# Side-chain substitutions in a nanobody designed against RecX

The site on the actinomycete regulatory protein RecX posed a problem of mixed chemistry. Its helices and loops placed aliphatic and aromatic side chains beside charged and polar ones, so a binder had to cover nonpolar surface without leaving buried polar groups unpaired. All structures and effects on binding described here were computed, not measured.

Target sequence: MTGRDDPQISEKDHGDPAARARQVCLRLLTLAPRTRAQLADGLRKRGIPDEAIHEVLDRFEEVGLIDDAAFARAWVESRHYSRGLAGRALSAELKQRGVAAEEIRAAIDERLDPEAEVAAARRLVERRLAGSRGLPAEQRTRRLAGMLARKGYPPGLAFRVIREAMEAEGEAAFPEDEPSFEEADPDTE

Starting nanobody: QVQLQESGGGLVQAGGSLRLSCAASGTITRRTIMGWYRQAPGKQREWVAGIAIGGLSAYADFVKGRFTISRDNAKNTVFLQMNSLKPEDTAVYYCNRGELYNPGGDAPWGKGTQVTVSS

Structure prediction before any mutation:
Amino acid sequence: MTGRDDPQISEKDHGDPAARARQVCLRLLTLAPRTRAQLADGLRKRGIPDEAIHEVLDRFEEVGLIDDAAFARAWVESRHYSRGLAGRALSAELKQRGVAAEEIRAAIDERLDPEAEVAAARRLVERRLAGSRGLPAEQRTRRLAGMLARKGYPPGLAFRVIREAMEAEGEAAFPEDEPSFEEADPDTE
Amino acid sequence: QVQLQESGGGLVQAGGSLRLSCAASGTITRRTIMGWYRQAPGKQREWVAGIAIGGLSAYADFVKGRFTISRDNAKNTVFLQMNSLKPEDTAVYYCNRGELYNPGGDAPWGKGTQVTVSS
Repeated sequence: MTGRDDPQISEKDHGDPAARARQVCLRLLTLAPRTRAQLADGLRKRGIPDEAIHEVLDRFEEVGLIDDAAFARAWVESRHYSRGLAGRALSAELKQRGVAAEEIRAAIDERLDPEAEVAAARRLVERRLAGSRGLPAEQRTRRLAGMLARKGYPPGLAFRVIREAMEAEGEAAFPEDEPSFEEADPDTE
Repeated sequence: QVQLQESGGGLVQAGGSLRLSCAASGTITRRTIMGWYRQAPGKQREWVAGIAIGGLSAYADFVKGRFTISRDNAKNTVFLQMNSLKPEDTAVYYCNRGELYNPGGDAPWGKGTQVTVSS
């Protein structure tokens, strides 16, 4: 047994910082998708010089191994579908991951249809509406609005959707006869 | 949904060779990076090698030229040719993949294939 795997002949000593950067990036990308900023941070923490970082990440971008715009679009679609997140929450998550503001805006504008946003808010409210039925209307509204705010929905949209859902619940509980004809009943009432 | 299936493990004497395969079902894109990992008993899983669709590849330092990763894009299959095997290479070998279109989840693990190198 030789025992001569000397740490001093590490990747840094053998070499090309770009080769080491490629090794690190491939390792990280085989575990999960990464943004350019996430990869740059990982390389910097491993002591790789900025020049090599830019060289390797530019190359990875060129060949499509990283693509922050595609990352953002996929994130918006996935998180809206799976968790019902809307613009502000999606923006916060993408910013935390280092996506540039213009790419965040483009992804949200492209993938989060305003009508789909309203429909998603309605579904979230409808699923929770029965659970607060015994509460005063103000408390129900506050509870539902808080939930929508945490998911990133604008307040105006949230209150409108909640109001409409509570009105529809009241109509379903007490259906009206439709006034469809000229009847004399309005005189007596 | 993508599923991964490793094969090609077995018992081999030191100095011998094995070829591992990882078949992926489902859509594989040019942004997909495939990798091999291994886990010996009582140790943490460690990266062995990775390959992107343009042939760009890299290896962990302990490989020291003994392993070669390759890819057959038509069959959605990645191979790990392992030569000059040592008892230290004994482990369960896993493949994995990165996918830009599922950024919220970790890449799924295969079931693994046992490699045992006897002295």

Numbering ran sequentially along each chain, without an antibody scheme. Initially, nanobody Ile33 lay against RecX Leu26, Leu29, Thr30 and Leu65, and nanobody Arg31 formed a salt bridge with RecX Asp67. CDR2, CDR3 and the framework supplied further contacts. Each candidate was built from, and compared with, the best design so far, called the working design.

## p.Ile33Ser/p.Gly35Met

The CDR1 pair p.Ile33Ser/p.Gly35Met was predicted to impair binding severely and was discarded. No reliable pose emerged. Serine probably forfeited isoleucine's packing against the RecX leucines, while methionine may have crowded RecX Thr30, which glycine had only grazed.

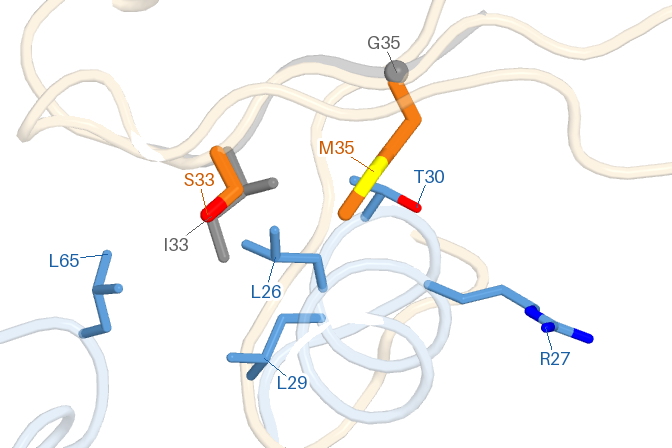
p.Ile33Ser/p.Gly35Met is overlaid on the earlier pose, with old side chains gray, new ones orange and RecX residues, including Leu26, Thr30 and Leu65, blue. Throughout, dashed lines are the polar contacts of just the one model drawn; the text goes by what most predictions agree on, which may be fewer bonds.

## p.Tyr101Phe

In CDR3, p.Tyr101Phe was computed to be favorable and entered the working design. Tyrosine had scarcely reached RecX Ala74, whereas phenylalanine settled against RecX Ile66, Asp67, Ala70 and Phe71. Losing the hydroxyl plausibly made the ring easier to bury. Nanobody Leu100 also gained contact with RecX Leu65, although Ile33 lost RecX Leu26.

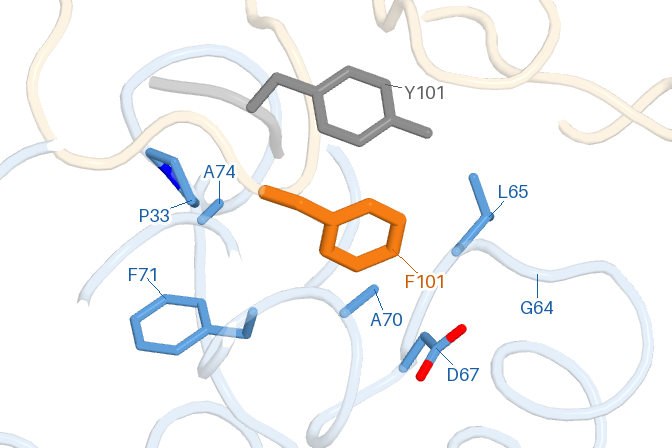
p.Tyr101Phe is shown beside RecX Asp67, Ala70, Phe71 and Ala74.

## p.Pro103Ser

Predicted binding was essentially unchanged by p.Pro103Ser, which was not kept. The CDR3 proline had rested on RecX Ala74 and Trp75; serine merely brushed RecX Ser82. The pose shifted, and new packing by nanobody Arg31, Ile33 and Trp47 may have offset losses here and at Leu100 and Phe101.

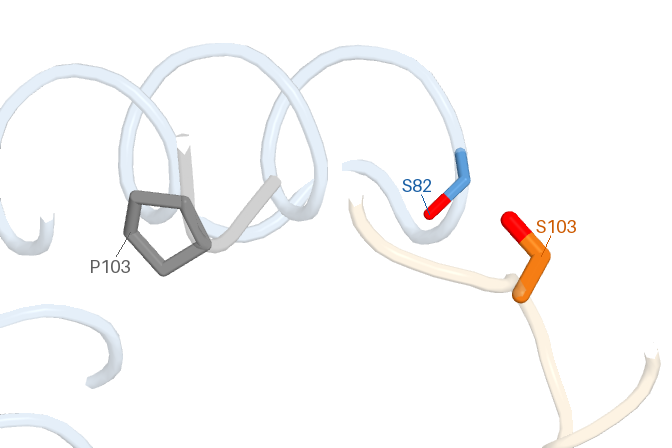
p.Pro103Ser appears near RecX Ser82, with the old binder overlaid on the new pose.

## p.Ala52Glu/p.Gly104Ser

The candidate p.Ala52Glu/p.Gly104Ser was predicted to bind worse and was dropped. In CDR2, Glu52 retained RecX Leu65 and reached Leu26, placing a carboxylate against two leucines, probably at a desolvation cost. In CDR3, Ser104 lost glycine's faint contact with RecX Ser78. The pose also moved, breaking the backbone hydrogen bond from nanobody Tyr59 to RecX Gln23.

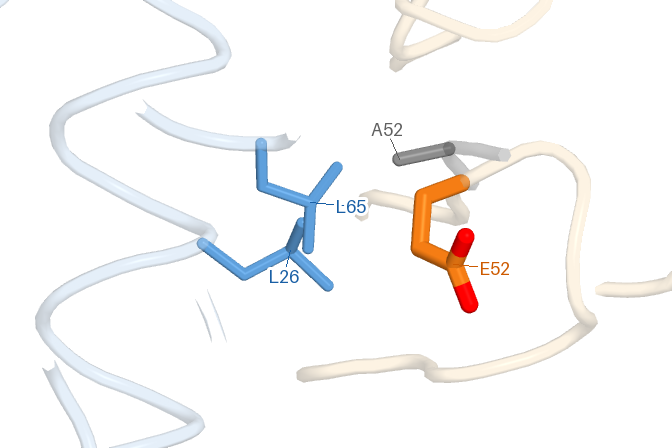
p.Ala52Glu is shown with RecX Leu26 and Leu65.

## p.Ala52Glu/p.Ser57Pro

With p.Ala52Glu/p.Ser57Pro, predicted binding was sharply reduced, and the working design stood. The complex could not be modelled confidently. Glutamate again replaced an alanine facing RecX Leu65, and proline may have strained CDR2 where serine had lightly touched RecX Leu26.

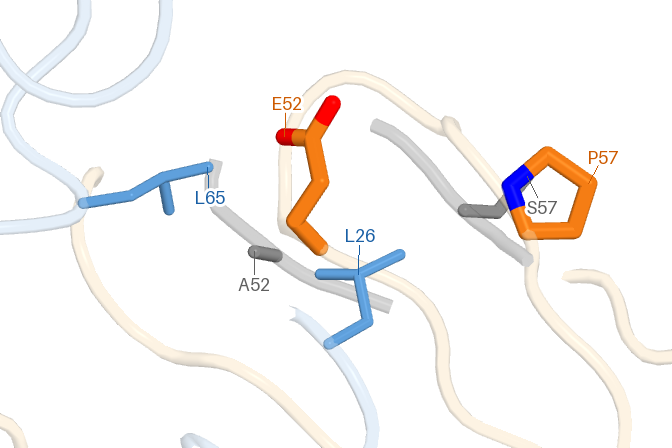
p.Ala52Glu/p.Ser57Pro is drawn beside RecX Leu26 and Leu65.

## p.Met34Glu/p.Phe101Tyr

The pair p.Met34Glu/p.Phe101Tyr was computed to be roughly neutral and was not adopted. In CDR1, Glu34 lost methionine's marginal contact with RecX Thr30. In a shifted pose, Tyr101 kept phenylalanine's partners, added RecX Pro33 and Leu65, and hydrogen-bonded to the target backbone at Leu65 and Asp67. Nanobody Arg31 regained its salt bridge, but Tyr37, Trp47 and Pro103 lost contacts. Tyrosine's fit therefore seemed to depend on context.

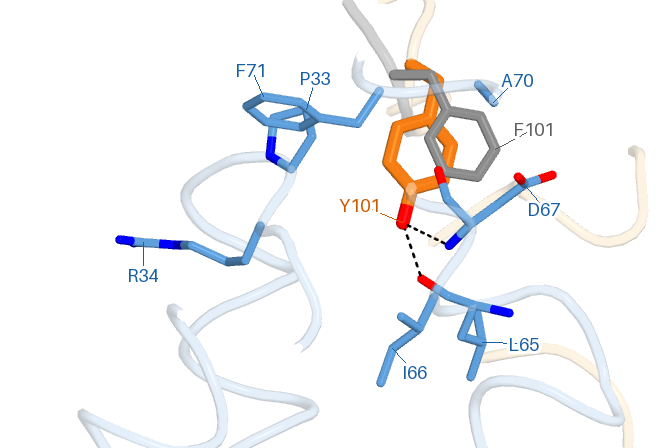
p.Phe101Tyr is shown among RecX Pro33, Leu65, Asp67 and Phe71.

## p.Ala52Trp/p.Leu100Met

Predicted binding was reduced by p.Ala52Trp/p.Leu100Met, so neither substitution was retained. Trp52 added RecX Val63 to alanine's contact with Leu65, but Met100 in CDR3 gave up leucine's hold on that same Leu65. Neighboring Phe101 lost RecX Ile66 and Phe71, suggesting that disturbed CDR3 packing outweighed the gain.

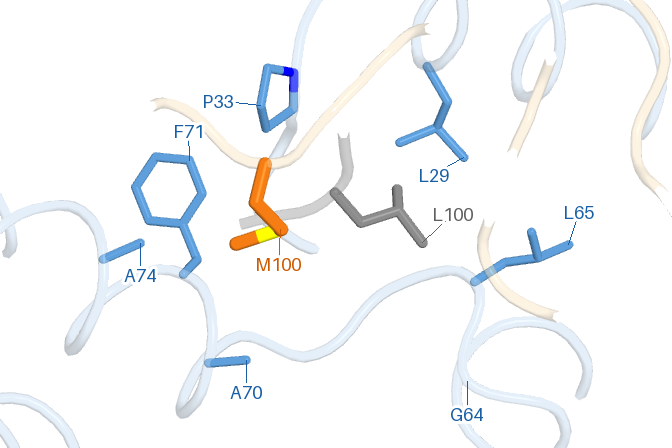
p.Leu100Met appears with RecX Pro33, Leu65 and Phe71.

## p.Ser57Thr

The CDR2 substitution p.Ser57Thr left predicted binding about the same and was not carried forward. Both side chains only skimmed RecX Leu26, so the extra methyl group apparently found little to cover.

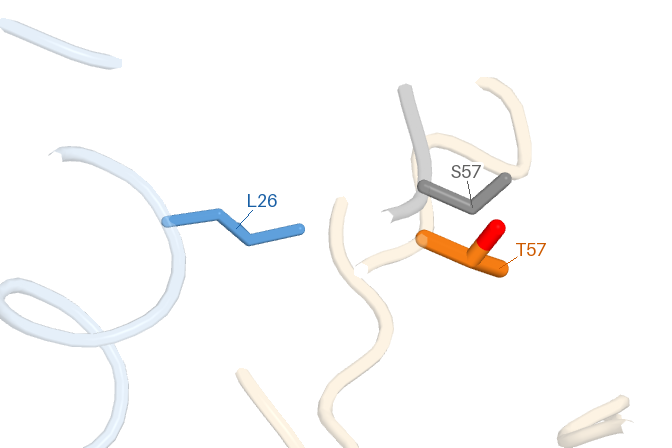
p.Ser57Thr is shown next to RecX Leu26.

## p.Leu56Lys

On its own, p.Leu56Lys was computed to be highly unfavorable and was rejected. The CDR2 leucine had leaned on RecX Phe60, and the candidate had no dependable pose. Lysine probably suited this nonpolar contact poorly and may have been repelled by nearby RecX Arg22 and Arg59.

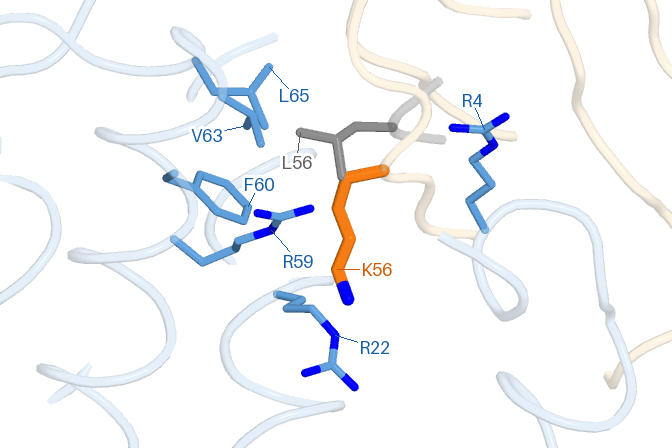
p.Leu56Lys is drawn with RecX Arg22, Arg59 and Phe60.

## p.Pro103Gly

The p.Pro103Gly candidate was predicted to bind far worse and was set aside. Glycine lost proline's contacts with RecX Ala74 and Trp75, and nanobody Phe101 lost RecX Ile66. Serine had been tolerated despite similar losses, so contacts alone did not explain the result; greater loop flexibility may have contributed.

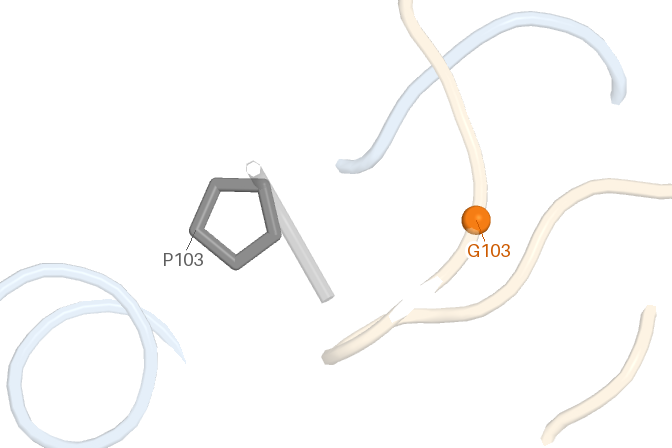
p.Pro103Gly is shown with the old binder overlaid on the new pose and no RecX residue close enough to draw.

## p.Leu56Trp/p.Pro103Phe

Together, p.Leu56Trp/p.Pro103Phe made no clear difference to predicted binding, and the working design remained. Trp56 kept RecX Phe60 and added Arg22, Leu26 and Arg59. Phe103 extended proline's contacts to RecX Pro33, Phe71 and Ser78. However, nanobody Arg31 approached RecX Arg73, and repulsion may have cancelled the benefit of broader packing.

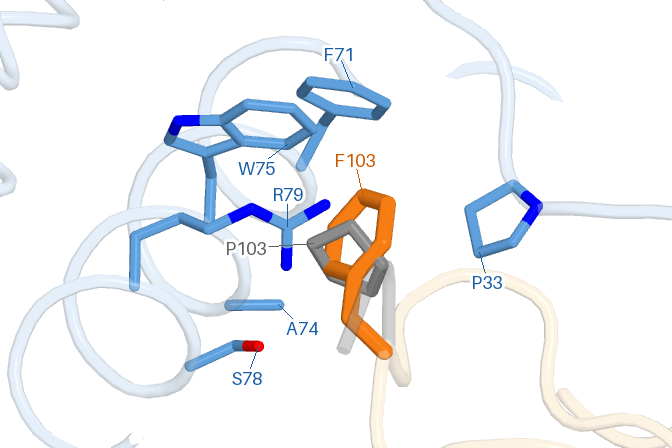
p.Pro103Phe appears among RecX Pro33, Phe71, Ala74, Trp75 and Ser78.

## p.Gly54Ala/p.Gly98Asp

The combination p.Gly54Ala/p.Gly98Asp was predicted to impair binding greatly and was discarded. Its pose was uncertain. Gly54 in CDR2 had made no stable contact, while Gly98 in CDR3 had just reached RecX Leu29 and Thr30. Aspartate may have forced charge into a tight space, or either glycine may have been needed for backbone shape.

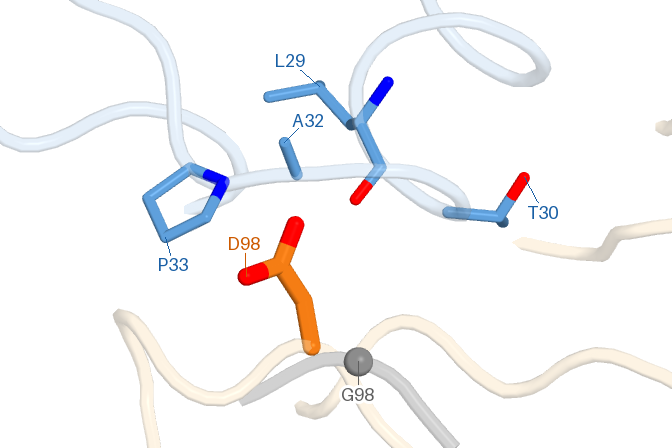
p.Gly98Asp is shown near RecX Leu29, Thr30, Ala32 and Pro33.

## p.Pro103Phe/p.Asp106Arg

Predicted binding was improved by the CDR3 pair p.Pro103Phe/p.Asp106Arg, and both joined the working design. Phe103 again spread beyond RecX Ala74 and Trp75 to Pro33, Phe71 and Ser78, a largely nonpolar patch suited to an aromatic ring. Arg106 lay against RecX Leu31, perhaps through its aliphatic stem, whereas aspartate had lacked a steady partner. Neither substitution was tested alone, so the credit could not be divided.

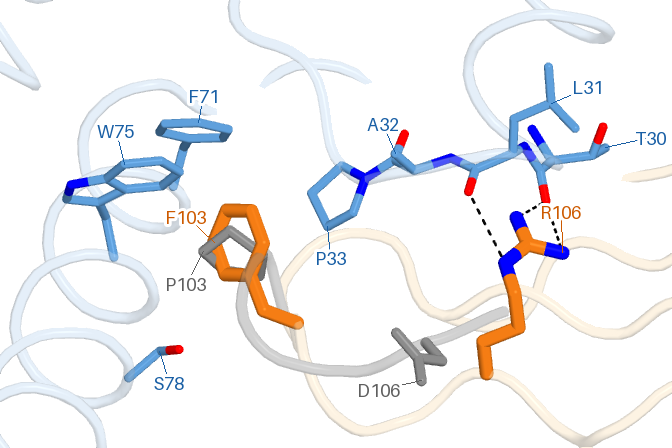
p.Pro103Phe/p.Asp106Arg is drawn with RecX Leu31, Pro33, Phe71 and Trp75.

## p.Leu100Arg/p.Phe103Tyr

The candidate p.Leu100Arg/p.Phe103Tyr was predicted to bind about equally well and was not kept. Arg100 surrendered leucine's packing against RecX Leu29 and Leu65, and Tyr103 left phenylalanine's patch for RecX Ser82. The pose shifted, giving nanobody Trp47 a hydrogen bond to RecX Thr30, but such gains did not fully explain why the losses were tolerated.

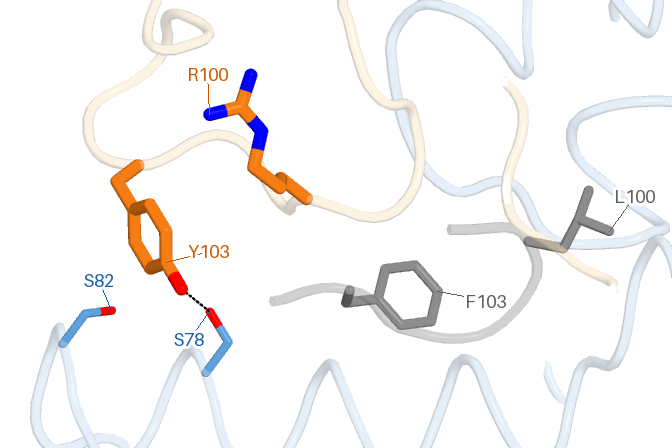
p.Leu100Arg/p.Phe103Tyr appears with RecX Ser78 and Ser82, with the old binder overlaid on the new pose.

## p.Phe101Tyr/p.Phe103Pro

The double reversion p.Phe101Tyr/p.Phe103Pro was computed to be unfavorable, so both phenylalanines stayed. Tyr101 gained RecX Ile66 and a hydrogen bond to the Gly64 backbone but lost Phe71. Pro103 covered only RecX Ala74 and Trp75. Neither position now engaged RecX Phe71, a possible reason for the decline.

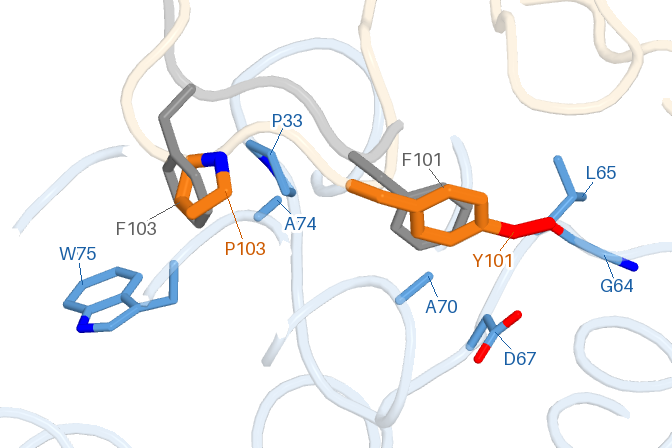
p.Phe101Tyr/p.Phe103Pro is shown beside RecX Gly64, Asp67, Ala74 and Trp75.

## p.Ile33Tyr/p.Leu100Trp

Predicted binding was greatly reduced by p.Ile33Tyr/p.Leu100Trp, which was rejected. Tyr33 exchanged RecX Leu29 for Ala32 and Pro33, while Trp100 left RecX Leu29 and Leu65 for Pro33, Ala70, Phe71 and Ala74. The pose moved, and nanobody Phe101 lost RecX Asp67 and Ala70. The larger rings apparently displaced existing packing.

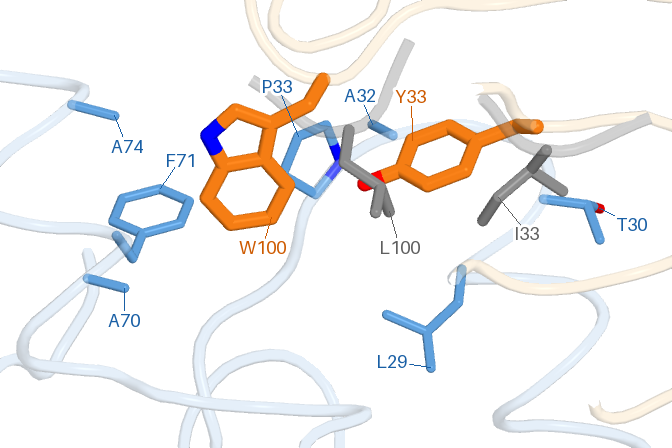
p.Ile33Tyr/p.Leu100Trp is drawn near RecX Leu29, Pro33 and Phe71, with the old binder overlaid on the new pose.

## p.Gly50Ala/p.Tyr59Asp

In CDR2, p.Gly50Ala/p.Tyr59Asp was predicted to improve binding and was adopted. Ala50 rested against RecX Leu26, which glycine had hardly reached, and Asp59 preserved tyrosine's backbone hydrogen bond to RecX Gln23. The methyl group may have filled a gap, and the acid may have complemented an arginine-rich target helix, but their effects were not separated.

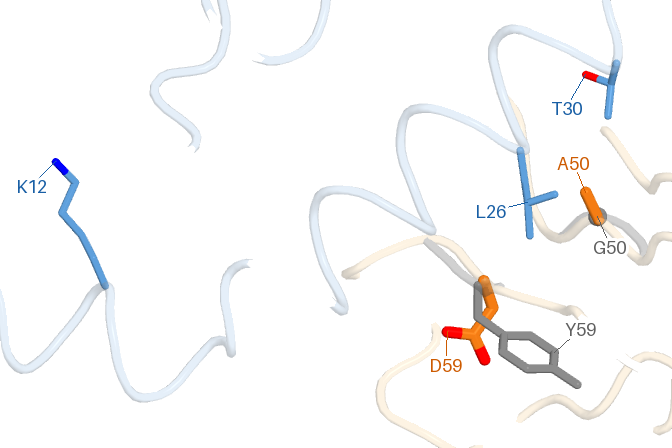
p.Gly50Ala/p.Tyr59Asp is shown with RecX Lys12, Leu26 and Thr30.

## p.Ala58Leu/p.Phe103Glu

The pair p.Ala58Leu/p.Phe103Glu was computed to be strongly unfavorable and was dropped. No trustworthy pose was obtained. Leucine may have been too large where alanine had met RecX Gln23, and glutamate was probably a poor substitute for a ring beside RecX Phe71 and Trp75.

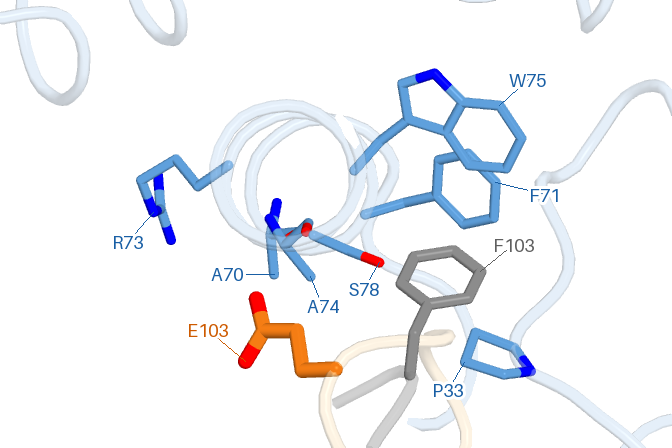
p.Phe103Glu is overlaid on the earlier pose beside RecX Pro33, Phe71, Ala74 and Trp75.

## p.Gly50Ala/p.Tyr59Asp/p.Tyr101Phe/p.Pro103Phe/p.Asp106Arg

The best design overall carried these five substitutions. It was predicted to bind far better than the starting nanobody, and its interface was modelled with confidence.

Final sequence: QVQLQESGGGLVQAGGSLRLSCAASGTITRRTIMGWYRQAPGKQREWVAAIAIGGLSADADFVKGRFTISRDNAKNTVFLQMNSLKPEDTAVYYCNRGELFNFGGRAPWGKGTQVTVSS

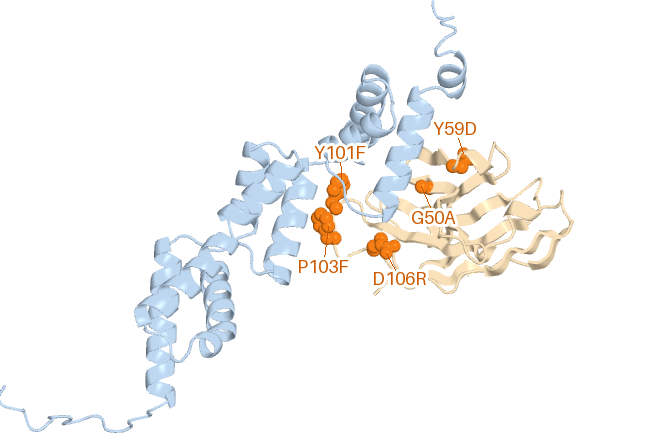
The whole final complex is shown with RecX pale blue, the nanobody pale orange and side chains differing from the start as orange spheres.

The predictions favored a binder that covered the nonpolar RecX surface with closely fitting side chains. In CDR3, Phe101 and Phe103 both met RecX Phe71, although only Phe101 showed its benefit as a single substitution. The target's Leu26, Leu29 and Leu65 were covered by the binder's aliphatic Ile33 and Leu100 and its small Ala50 and Ala52. Polar contacts completed the interface: nanobody Arg31 paired with RecX Asp67, Tyr37 with RecX Thr30, and Asp61 and the Asp59 backbone with RecX Gln23, against which nanobody Trp47 and Ala58 also packed.

The clearest choices to avoid in the binder were lysine at position 56 and glycine at 103. Paired substitutions argued less directly against acids at 52, 98 and 103, serine or tyrosine at 33, and tryptophan at 52 or 100. Charge was accommodated at 59 and 106, and at 100 with a shifted pose. Overall, the predictions favored nonpolar side chains sized to add packing without displacing their neighbors.